# Side-chain changes in a nanobody against an S24 family peptidase

The nanobody covers a mixed surface on an S24 family peptidase from an unclassified Paenibacillus: one face of a helix near the N-terminus, the strands that follow, and a protruding loop. Aromatic and aliphatic side chains lie here among charges of both signs.

Target sequence: MPCNSPFLKILYQIISSWRRNMGKFSYRATDNSMSGDRIYIGDVLIIEETQSYLPNEICAIANQSDISMLEFRRVEETETGHRLKASNIEIKEEIREHVIIVGRVVMAYRTP

Starting nanobody: EVQLVESGGGLVQAGGSLRLSCVASGIEFLSDWVAWYRQPPGNERDWVATIFNERIYYADSVKGRFTVSRDNAKNTLYLQMNSLEPEDTATYYCWDQLWAIWGQGTLVTVSS

Structure prediction before any mutation:
């Protein structure tokens, strides 16, 4: 995997400017959970920091046992917790009592 | 080539201290999202600590004993480990989310 891609260097410089001024950060996708939205492993996601969410947004969710390994799901509030939906049909939706939302995906870039 | 290189591991008695370093080479900068993990002998890799932007997070098992920091001028991530316990015995790895790279690890052995 080419970690020295000129595209990634340019993208990182742009993202750093956004982070400083706009409350955004980048995250390289580690799985295909949102492949129904054309987001695949290795894509660079631009995430806006927020704890709020709407049902149609793709949220970045922190894992309590490893907060650096984000999950990406659409989130709906339920009577007993939160319904988490992946757009990858191979991943079943789940109900989770507590979720830690750290942001929402606002852009995705395919890396070569 | 892009590499993360950990150093500073070794044998230490319980109650002792060690400082691990992780130096990045082949890239101009460690990203805004870096972390330490550890793999105890015969077990899976566990999360230890994360720096995300200027925020710092620790696993419950190391809070109060470990301190993570970074020096951007030296492109280096540090892990200060105090009050070491035999359960801290592991190979310690650093990780950079943006570049999607792991170090090769440095072994820490804590004797009783």
């Amino acid at each position: 995997m080419p970690c020295n891609s000129p595209f990634l260097k340019i993208l990182y410089q742009i993202i750093s400017s956004w982070r400083r001024n706009m409350g955004k950060f980048s995250y390289r996708a580690t799985d295909n959970s949102m492949s129904g939205d054309r987001i695949y492993i290795g894509d660079v996601l631009i995430i806006e920091e927020t704890q709020s969410y709407l049902p149609n947004e793709i949220c970045a969710i922190a894992n309590q046992s490893d907060i650096s390994m984000l999950e990406f799901r659409r989130v709906e509030e339920t009577e007993t917790g939160h319904r988490l939906k992946a757009s990858n049909i191979e991943i079943k939706e789940e109900i989770r009592e507590h979720v830690i939302i750290v942001g929402r995906v606002v852009m995705a870039y395919r890396t070569p | 080539e892009v590499q993360l290189v950990e150093s500073g591991g070794g044998l230490v008695q319980a109650g002792g201290s060690l400082r691990l370093s992780c130096v990045a080479s082949g890239i101009e900068f460690l990203s805004d999202w870096v972390a330490w993990y550890r793999q105890p002998p015969g077990n899976e890799r566990d999360w230890v600590a994360t720096i995300f932007n200027e925020r710092i997070y620790y696993a419950d098992s190391v809070k109060g004993r470990f301190t993570v920091s970074r020096d951007n001028a030296k492109n280096t991530l540090y892990l200060q480990m105090n009050s070491l316990e035999p359960e801290d015995t592991a190979t310690y790895y650093c990780w950079d989310q943006l570049w999607a790279i792991w170090g090769q690890g440095t072994l820490v052995t804590v004797s009783s």

At the start, the binder's CDR1 meets target Tyr12 and Arg19 on the helix and Phe25 and Tyr27 on a strand. CDR2 reaches target Phe25 and Glu49, CDR3 lies against target Arg28, and framework residues help hold the target loop around Ile67.

Numbering is sequential along each chain, and every change is in the binder. All structures and shifts in binding described here come from computation, not measurement. Each variant is compared with the running best, initially the starting nanobody.

## p.Ser31Asp and p.Trp99Ile

Together, p.Ser31Asp and p.Trp99Ile are predicted to be tolerated, without benefit. In CDR1, Ser31 rests against target Tyr12, whereas aspartate only grazes target Arg19 and Arg20. In CDR3, isoleucine fits against target Leu8 and Tyr12 more closely than tryptophan does. Gains and losses may cancel, and neither change is kept.

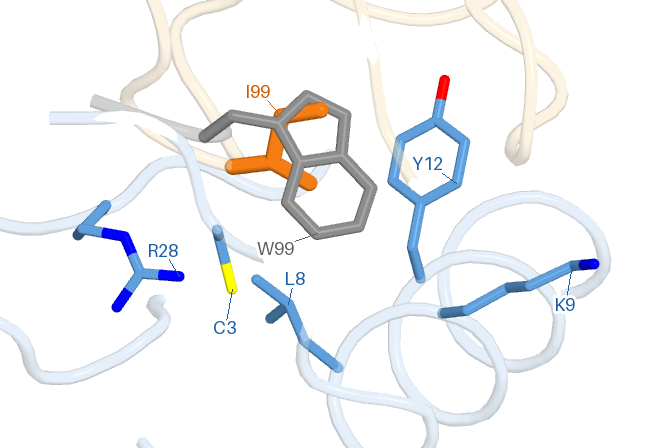
The p.Trp99Ile change near target Leu8 and Tyr12, with the old side chain gray, the new one orange and target residues blue. Only one of the repeated predictions is pictured each time, with dashes for its possible hydrogen bonds; the discussion ignores those that don't recur across predictions.

## p.Asp32Glu

The p.Asp32Glu change is expected to leave affinity about the same. Both acids form a salt bridge with target Arg19. The longer glutamate reaches target Phe25 and the Ser26 backbone but gives up a hydrogen bond to target Tyr12, apparently an even trade. The starting design remains the running best.

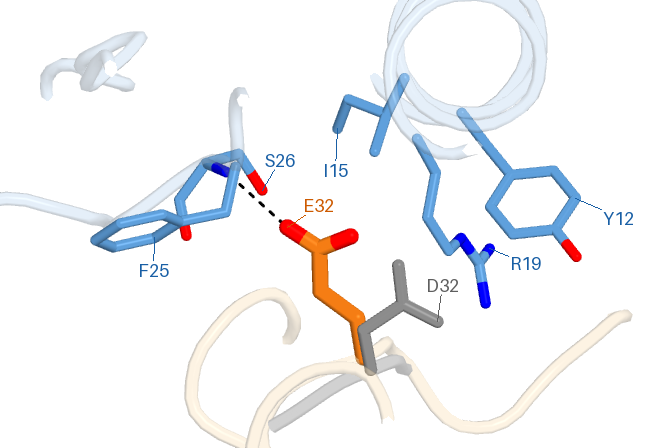
The p.Asp32Glu change among target Tyr12, Arg19, Phe25 and Ser26.

## p.Phe52Leu

In CDR2, p.Phe52Leu is predicted to be neutral. Leucine takes over the contact with target Phe25, suggesting that this contact needs no aromatic partner. The change is not adopted.

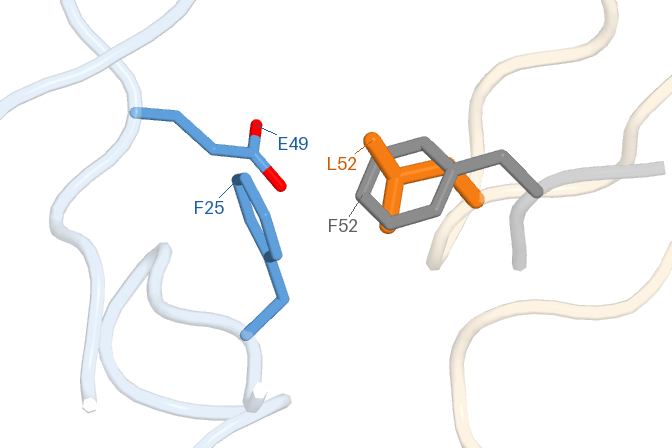
The p.Phe52Leu change beside target Phe25 and Glu49.

## p.Phe29Ser and p.Ala100Pro

Combining p.Phe29Ser with p.Ala100Pro is expected to reduce affinity. Beforehand, binder Phe29 lies against target Tyr12, and binder Ala100 skims target Met1 and Arg28. The variant cannot be placed reliably on the target, so its contacts offer no explanation. Proline might constrain CDR3 unfavorably, but its effect is not isolated. Both changes are dropped.

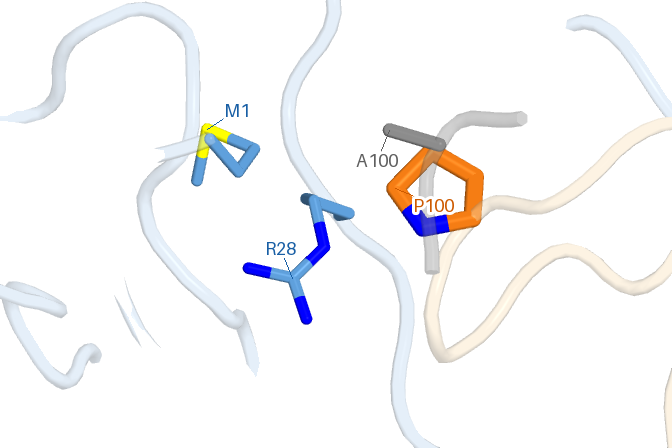
The p.Ala100Pro change near target Met1 and Arg28.

## p.Ala100Lys

The single change p.Ala100Lys is predicted to be advantageous. Lysine lies along target Arg28, which alanine scarcely reaches. The binder also shifts, bringing its Phe52 against target Glu49 and Val102 while its Tyr37 leaves target Asp66. Since lysine and arginine carry like charges, the benefit may come from nonpolar contact or the repositioning. This variant becomes the running best.

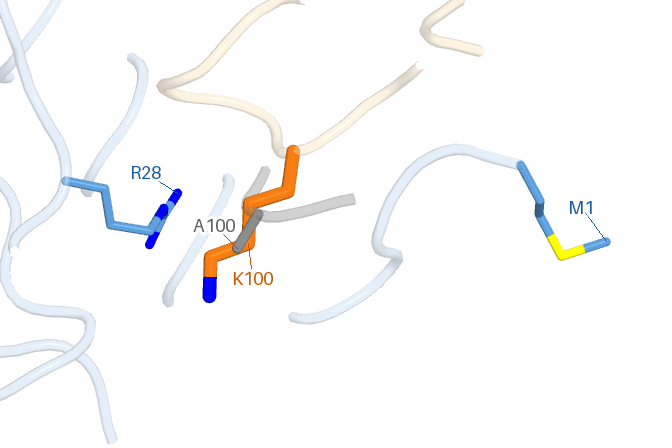
The p.Ala100Lys change near target Met1 and Arg28.

## p.Glu28Asp, p.Trp33Leu and p.Tyr57Phe

As a set, p.Glu28Asp, p.Trp33Leu and p.Tyr57Phe are expected to enhance affinity. Binder Leu33 retains tryptophan's contacts with target Phe25, Tyr27, Ser68 and Leu70, so a smaller hydrophobic side chain seems sufficient. Binder Phe57 still meets target Ile67, while binder residue 28 loses its backbone hydrogen bond to target Arg19.

Elsewhere, binder Tyr37 regains its hydrogen bond to target Asp66, but the salt bridges to target Arg19 and Glu49 disappear. The contacts do not clearly account for the gain. All three changes are carried forward.

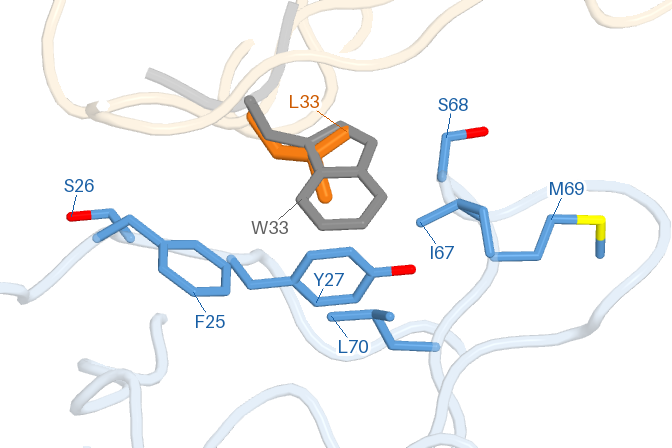
The p.Trp33Leu change among target Phe25, Tyr27, Ser68 and Leu70.

## p.Asp32Glu and p.Phe52Arg

Pairing p.Asp32Glu with p.Phe52Arg is predicted to be advantageous. Binder Asp32 has only slight contact with target Ser26 in the running best; glutamate hydrogen-bonds to it, meets target Phe25 and restores the salt bridge to target Arg19. Binder Arg52 keeps phenylalanine's contacts with target Phe25 and Val102 and adds a salt bridge to target Glu49. As the binder shifts, its Arg55 also rejoins that glutamate.

Arginine plausibly suits this site because its nonpolar stem ends in a positive charge. Glutamate alone was neutral earlier, but in a different background, so the credit cannot be divided. The pair joins the running best.

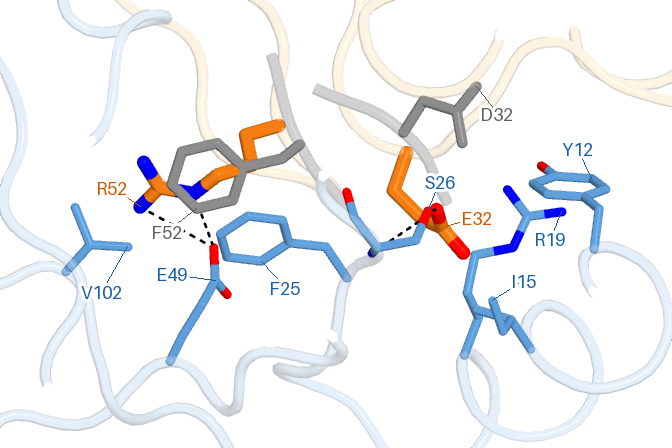
The p.Asp32Glu and p.Phe52Arg changes with target Arg19, Phe25, Ser26, Glu49 and Val102.

## p.Glu32Val, p.Arg52Asn and p.Phe57Tyr

A large reduction in affinity is expected from p.Glu32Val, p.Arg52Asn and p.Phe57Tyr together. Valine cannot reproduce glutamate's bonds to target Arg19 and Ser26, and asparagine retains only the contact with target Phe25. The binder shifts, and its Arg55 also parts from target Glu49. Tyrosine still meets target Ile67, leaving the lost charge pairs as the likelier cause. The variant is discarded.

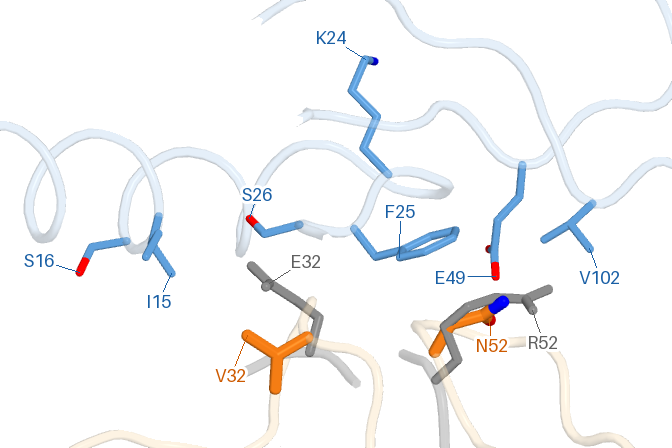
The p.Glu32Val and p.Arg52Asn changes near target Phe25, Ser26, Glu49 and Val102.

## p.Leu30Tyr, p.Arg52Asn and p.Gln97Ile

The combination of p.Leu30Tyr, p.Arg52Asn and p.Gln97Ile is predicted to be severely damaging. No trustworthy binding arrangement emerges. Binder Leu30 has little target contact to lose, but asparagine removes the charge facing target Glu49, and isoleucine cannot supply the side-chain hydrogen bond from binder Gln97 to the target Arg28 backbone. Either loss could matter, and the running best stands.

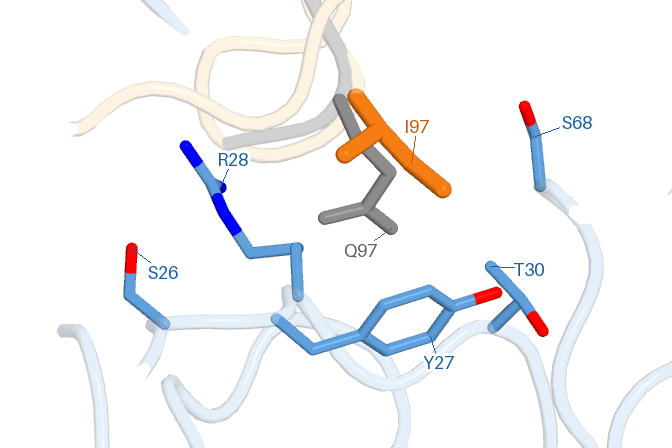
The p.Gln97Ile change near target Tyr27 and Arg28, with the variant overlaid on the earlier design's pose.

## p.Arg52Lys and p.Leu98His

Introducing p.Arg52Lys with p.Leu98His is expected to reduce affinity sharply. The variant's position on the target is uncertain. Lysine preserves the charge but lacks arginine's broad, flat tip. Histidine replaces a CDR3 leucine nestled against target Tyr12, Ser26 and Val44, where a polar ring may fit poorly. Neither change is retained.

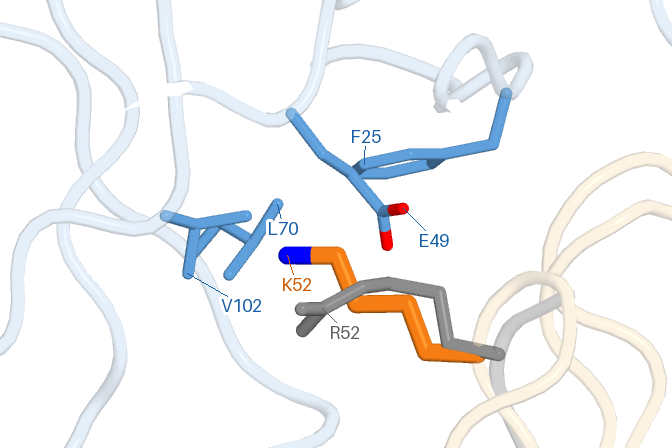
The p.Arg52Lys change near target Phe25, Glu49 and Val102, with the variant overlaid on the earlier design's pose.

## p.Phe29Val and p.Leu98Met

The changes p.Phe29Val and p.Leu98Met are predicted to be tolerated. Valine largely withdraws from target Tyr12. Methionine keeps leucine's contacts with target Tyr12 and Val44 and the backbone hydrogen bond to target Arg28, and extends to target Leu8. This patch seems to accept another flexible hydrophobic residue, but the running best is unchanged.

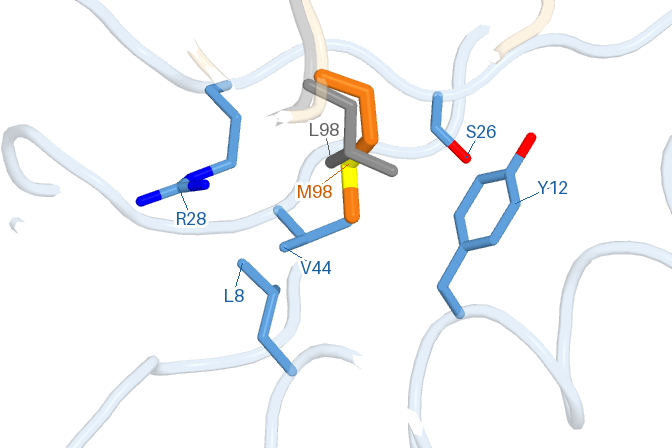
The p.Leu98Met change among target Leu8, Tyr12, Arg28 and Val44.

## p.Phe57Asn

Little change in affinity is expected from p.Phe57Asn. Asparagine touches target Ile67 as phenylalanine does, suggesting that this CDR2 position does not require a ring. Phenylalanine stays in the running best.

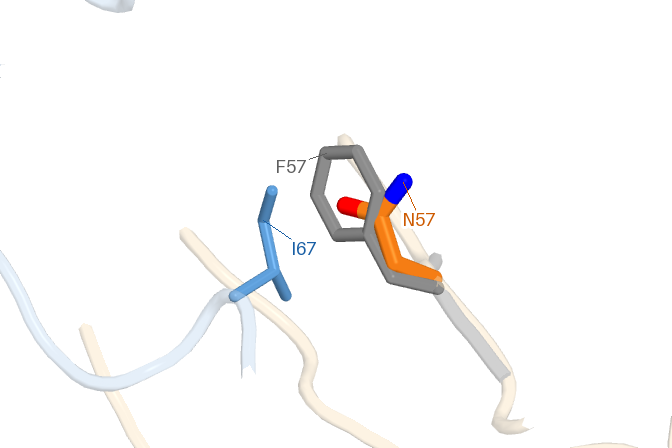
The p.Phe57Asn change beside target Ile67.

## p.Ala35Pro

At the end of CDR1, p.Ala35Pro is predicted to be damaging. Proline sits closer to target Ser68 than alanine does, but binder Thr50 loses its packing against that serine and binder Trp95 leaves target Met69. Proline is rigid and lacks a backbone NH, so it may distort the strand supporting these neighbors. Alanine is kept.

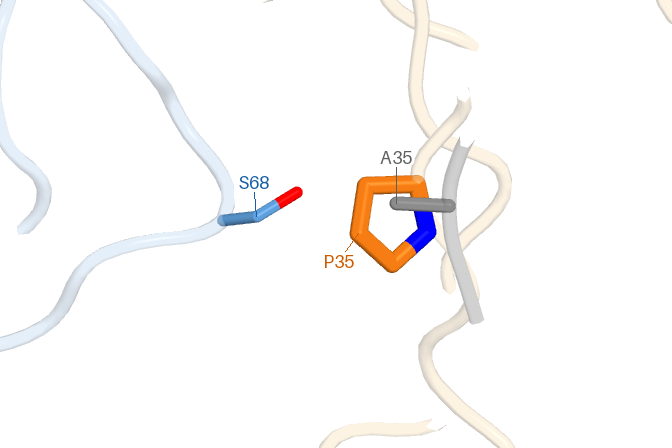
The p.Ala35Pro change beside target Ser68.

## p.Phe29Gln and p.Lys100Ala

Made together, p.Phe29Gln and p.Lys100Ala are expected to enhance affinity. Glutamine gives up phenylalanine's contact with target Tyr12 and finds no lasting partner, while alanine only brushes target Arg28 and the N-terminus. The backbone of binder Gly26 gains a hydrogen bond to target Lys9.

Both side chains lose contact, so the improvement is not readily explained, although CDR1 may settle better against the helix. Lysine's earlier advantage appears to depend on context. This variant becomes the running best.

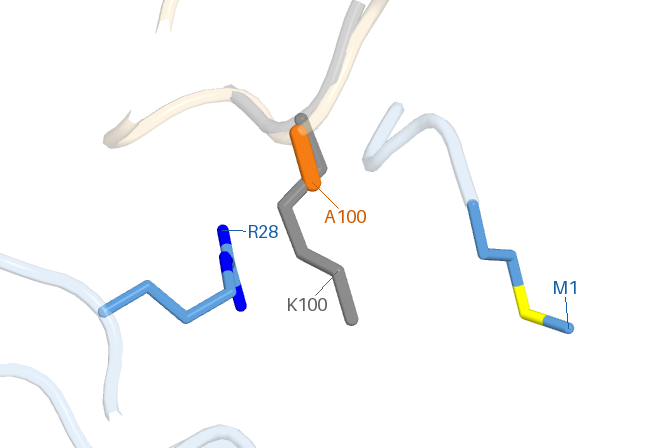
The p.Lys100Ala change near target Met1 and Arg28.

## p.Arg52Lys, p.Arg55Lys and p.Ala100Leu

Affinity is expected to fall steeply with p.Arg52Lys, p.Arg55Lys and p.Ala100Leu. Binder Lys52 keeps the salt bridge to target Glu49 but loses target Val102, and binder Lys55 hardly reaches the glutamate. Leucine meets target Arg28, while CDR1 loses hydrogen bonds to target Tyr12 and Gln13. Positive charge alone may be insufficient in CDR2, though leucine could share the blame. The variant is set aside.

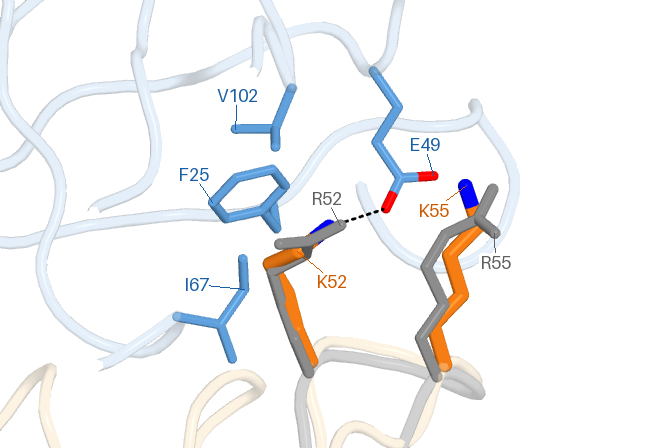
The p.Arg52Lys and p.Arg55Lys changes near target Phe25, Glu49 and Val102.

## p.Phe57Val and p.Gln97Trp

Together, p.Phe57Val and p.Gln97Trp are predicted to be highly damaging. Valine loses hold of target Ile67. Tryptophan abandons glutamine's contacts with target Tyr27 and Arg28 and meets target Ile100 instead. The binder moves, breaking CDR1 hydrogen bonds to the target helix, perhaps because the bulky ring cannot fit glutamine's site. Neither change is adopted.

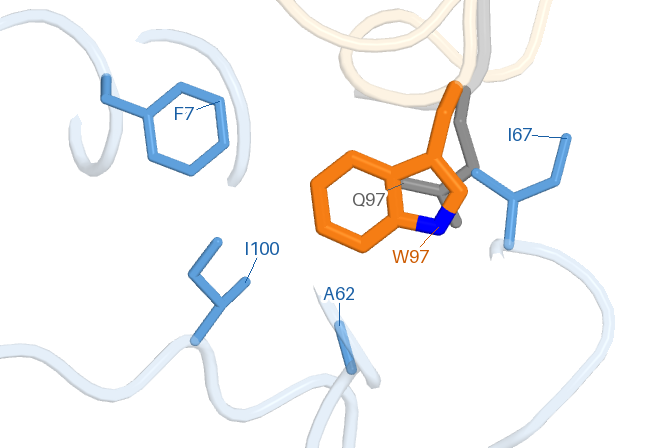
The p.Gln97Trp change near target Phe7, Ile67 and Ile100, with the old binder overlaid on the new pose.

## p.Glu32Ser, p.Arg52Ser and p.Arg55Ile

Applying p.Glu32Ser, p.Arg52Ser and p.Arg55Ile is expected to reduce affinity greatly. The original residues form salt bridges to target Arg19 and Glu49, which these uncharged replacements cannot make. No dependable complex is predicted, consistent with a need for these charge pairs. The running best is retained.

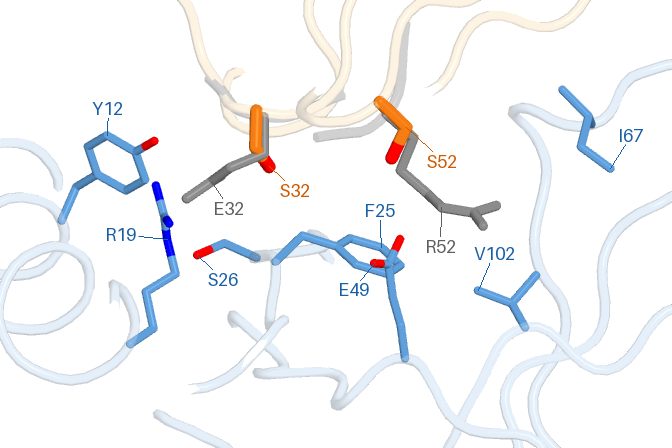
The p.Glu32Ser and p.Arg52Ser changes near target Arg19, Phe25 and Glu49, with the variant overlaid on the earlier design's pose.

## p.Leu98Gln, p.Ala100Trp and p.Ile101Leu

In CDR3, p.Leu98Gln, p.Ala100Trp and p.Ile101Leu are predicted to be strongly damaging. Glutamine hydrogen-bonds to target Ser26 but loses leucine's contacts with target Tyr12 and Val44. Tryptophan spreads over target Arg28, Thr30, Ile41 and Gly42, while binder residue 101 leaves target Pro2. Hydrogen bonds to target Asn4, Lys9 and Gln13 also disappear. The added surface apparently fails to repay these losses, and the changes are discarded.

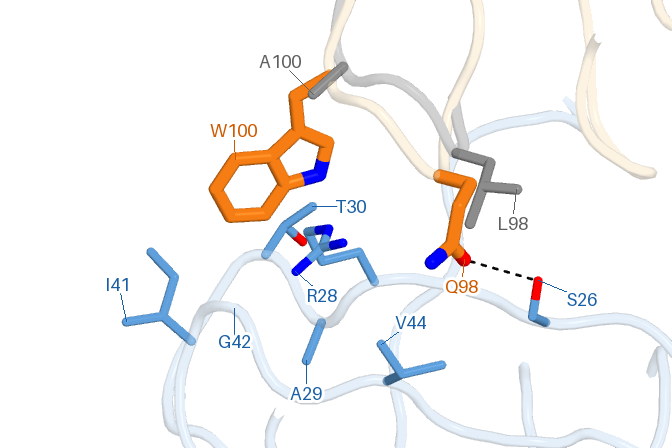
The p.Leu98Gln and p.Ala100Trp changes near target Ser26, Arg28, Thr30, Ile41 and Val44.

## The resulting design

The best design overall carries p.Glu28Asp, p.Phe29Gln, p.Asp32Glu, p.Trp33Leu, p.Phe52Arg and p.Tyr57Phe, with position 100 back to alanine. Its interface is modelled with confidence, and its predicted binding is far better than that of the starting nanobody.

Final nanobody: EVQLVESGGGLVQAGGSLRLSCVASGIDQLSELVAWYRQPPGNERDWVATIRNERIFYADSVKGRFTVSRDNAKNTLYLQMNSLEPEDTATYYCWDQLWAIWGQGTLVTVSS

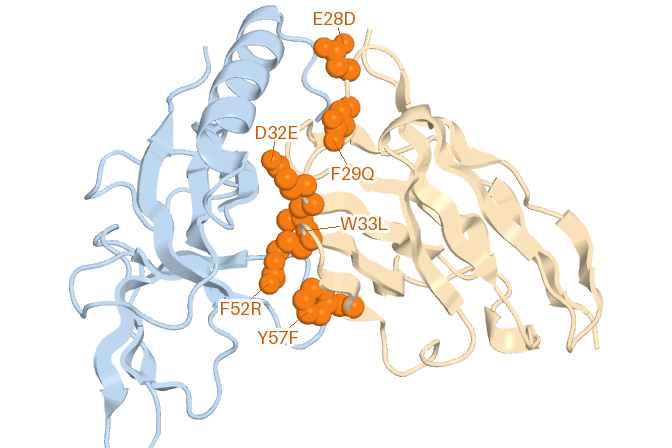
The final complex, with the target pale blue, the binder pale orange and side chains that differ from the start as orange spheres.

## What this target asks of a binder

The predictions favor complementary charges on long side chains: binder Glu32 facing target Arg19, and binder Arg52 and Arg55 facing target Glu49, with Arg52 also covering target Phe25 and Val102. They favor moderately sized hydrophobic residues too: leucine at binder position 33 against target Tyr27, and leucine or methionine at 98 against target Tyr12 and Val44.

Binder Gln97 supplies a hydrogen bond to the target Arg28 backbone, while binder Tyr37, Trp47, Thr50 and Trp95 hold the target loop from Asp66 to Met69. Binder positions 29 and 57 appear more permissive, and the preference at 100 seems to vary with context.

The predictions argue against proline at binder position 35. They also disfavor removing the key charges, exchanging the CDR2 arginines for lysine, placing polar residues at 98 or replacing Gln97 with a hydrophobic residue, although these warnings all come from variants with several changes.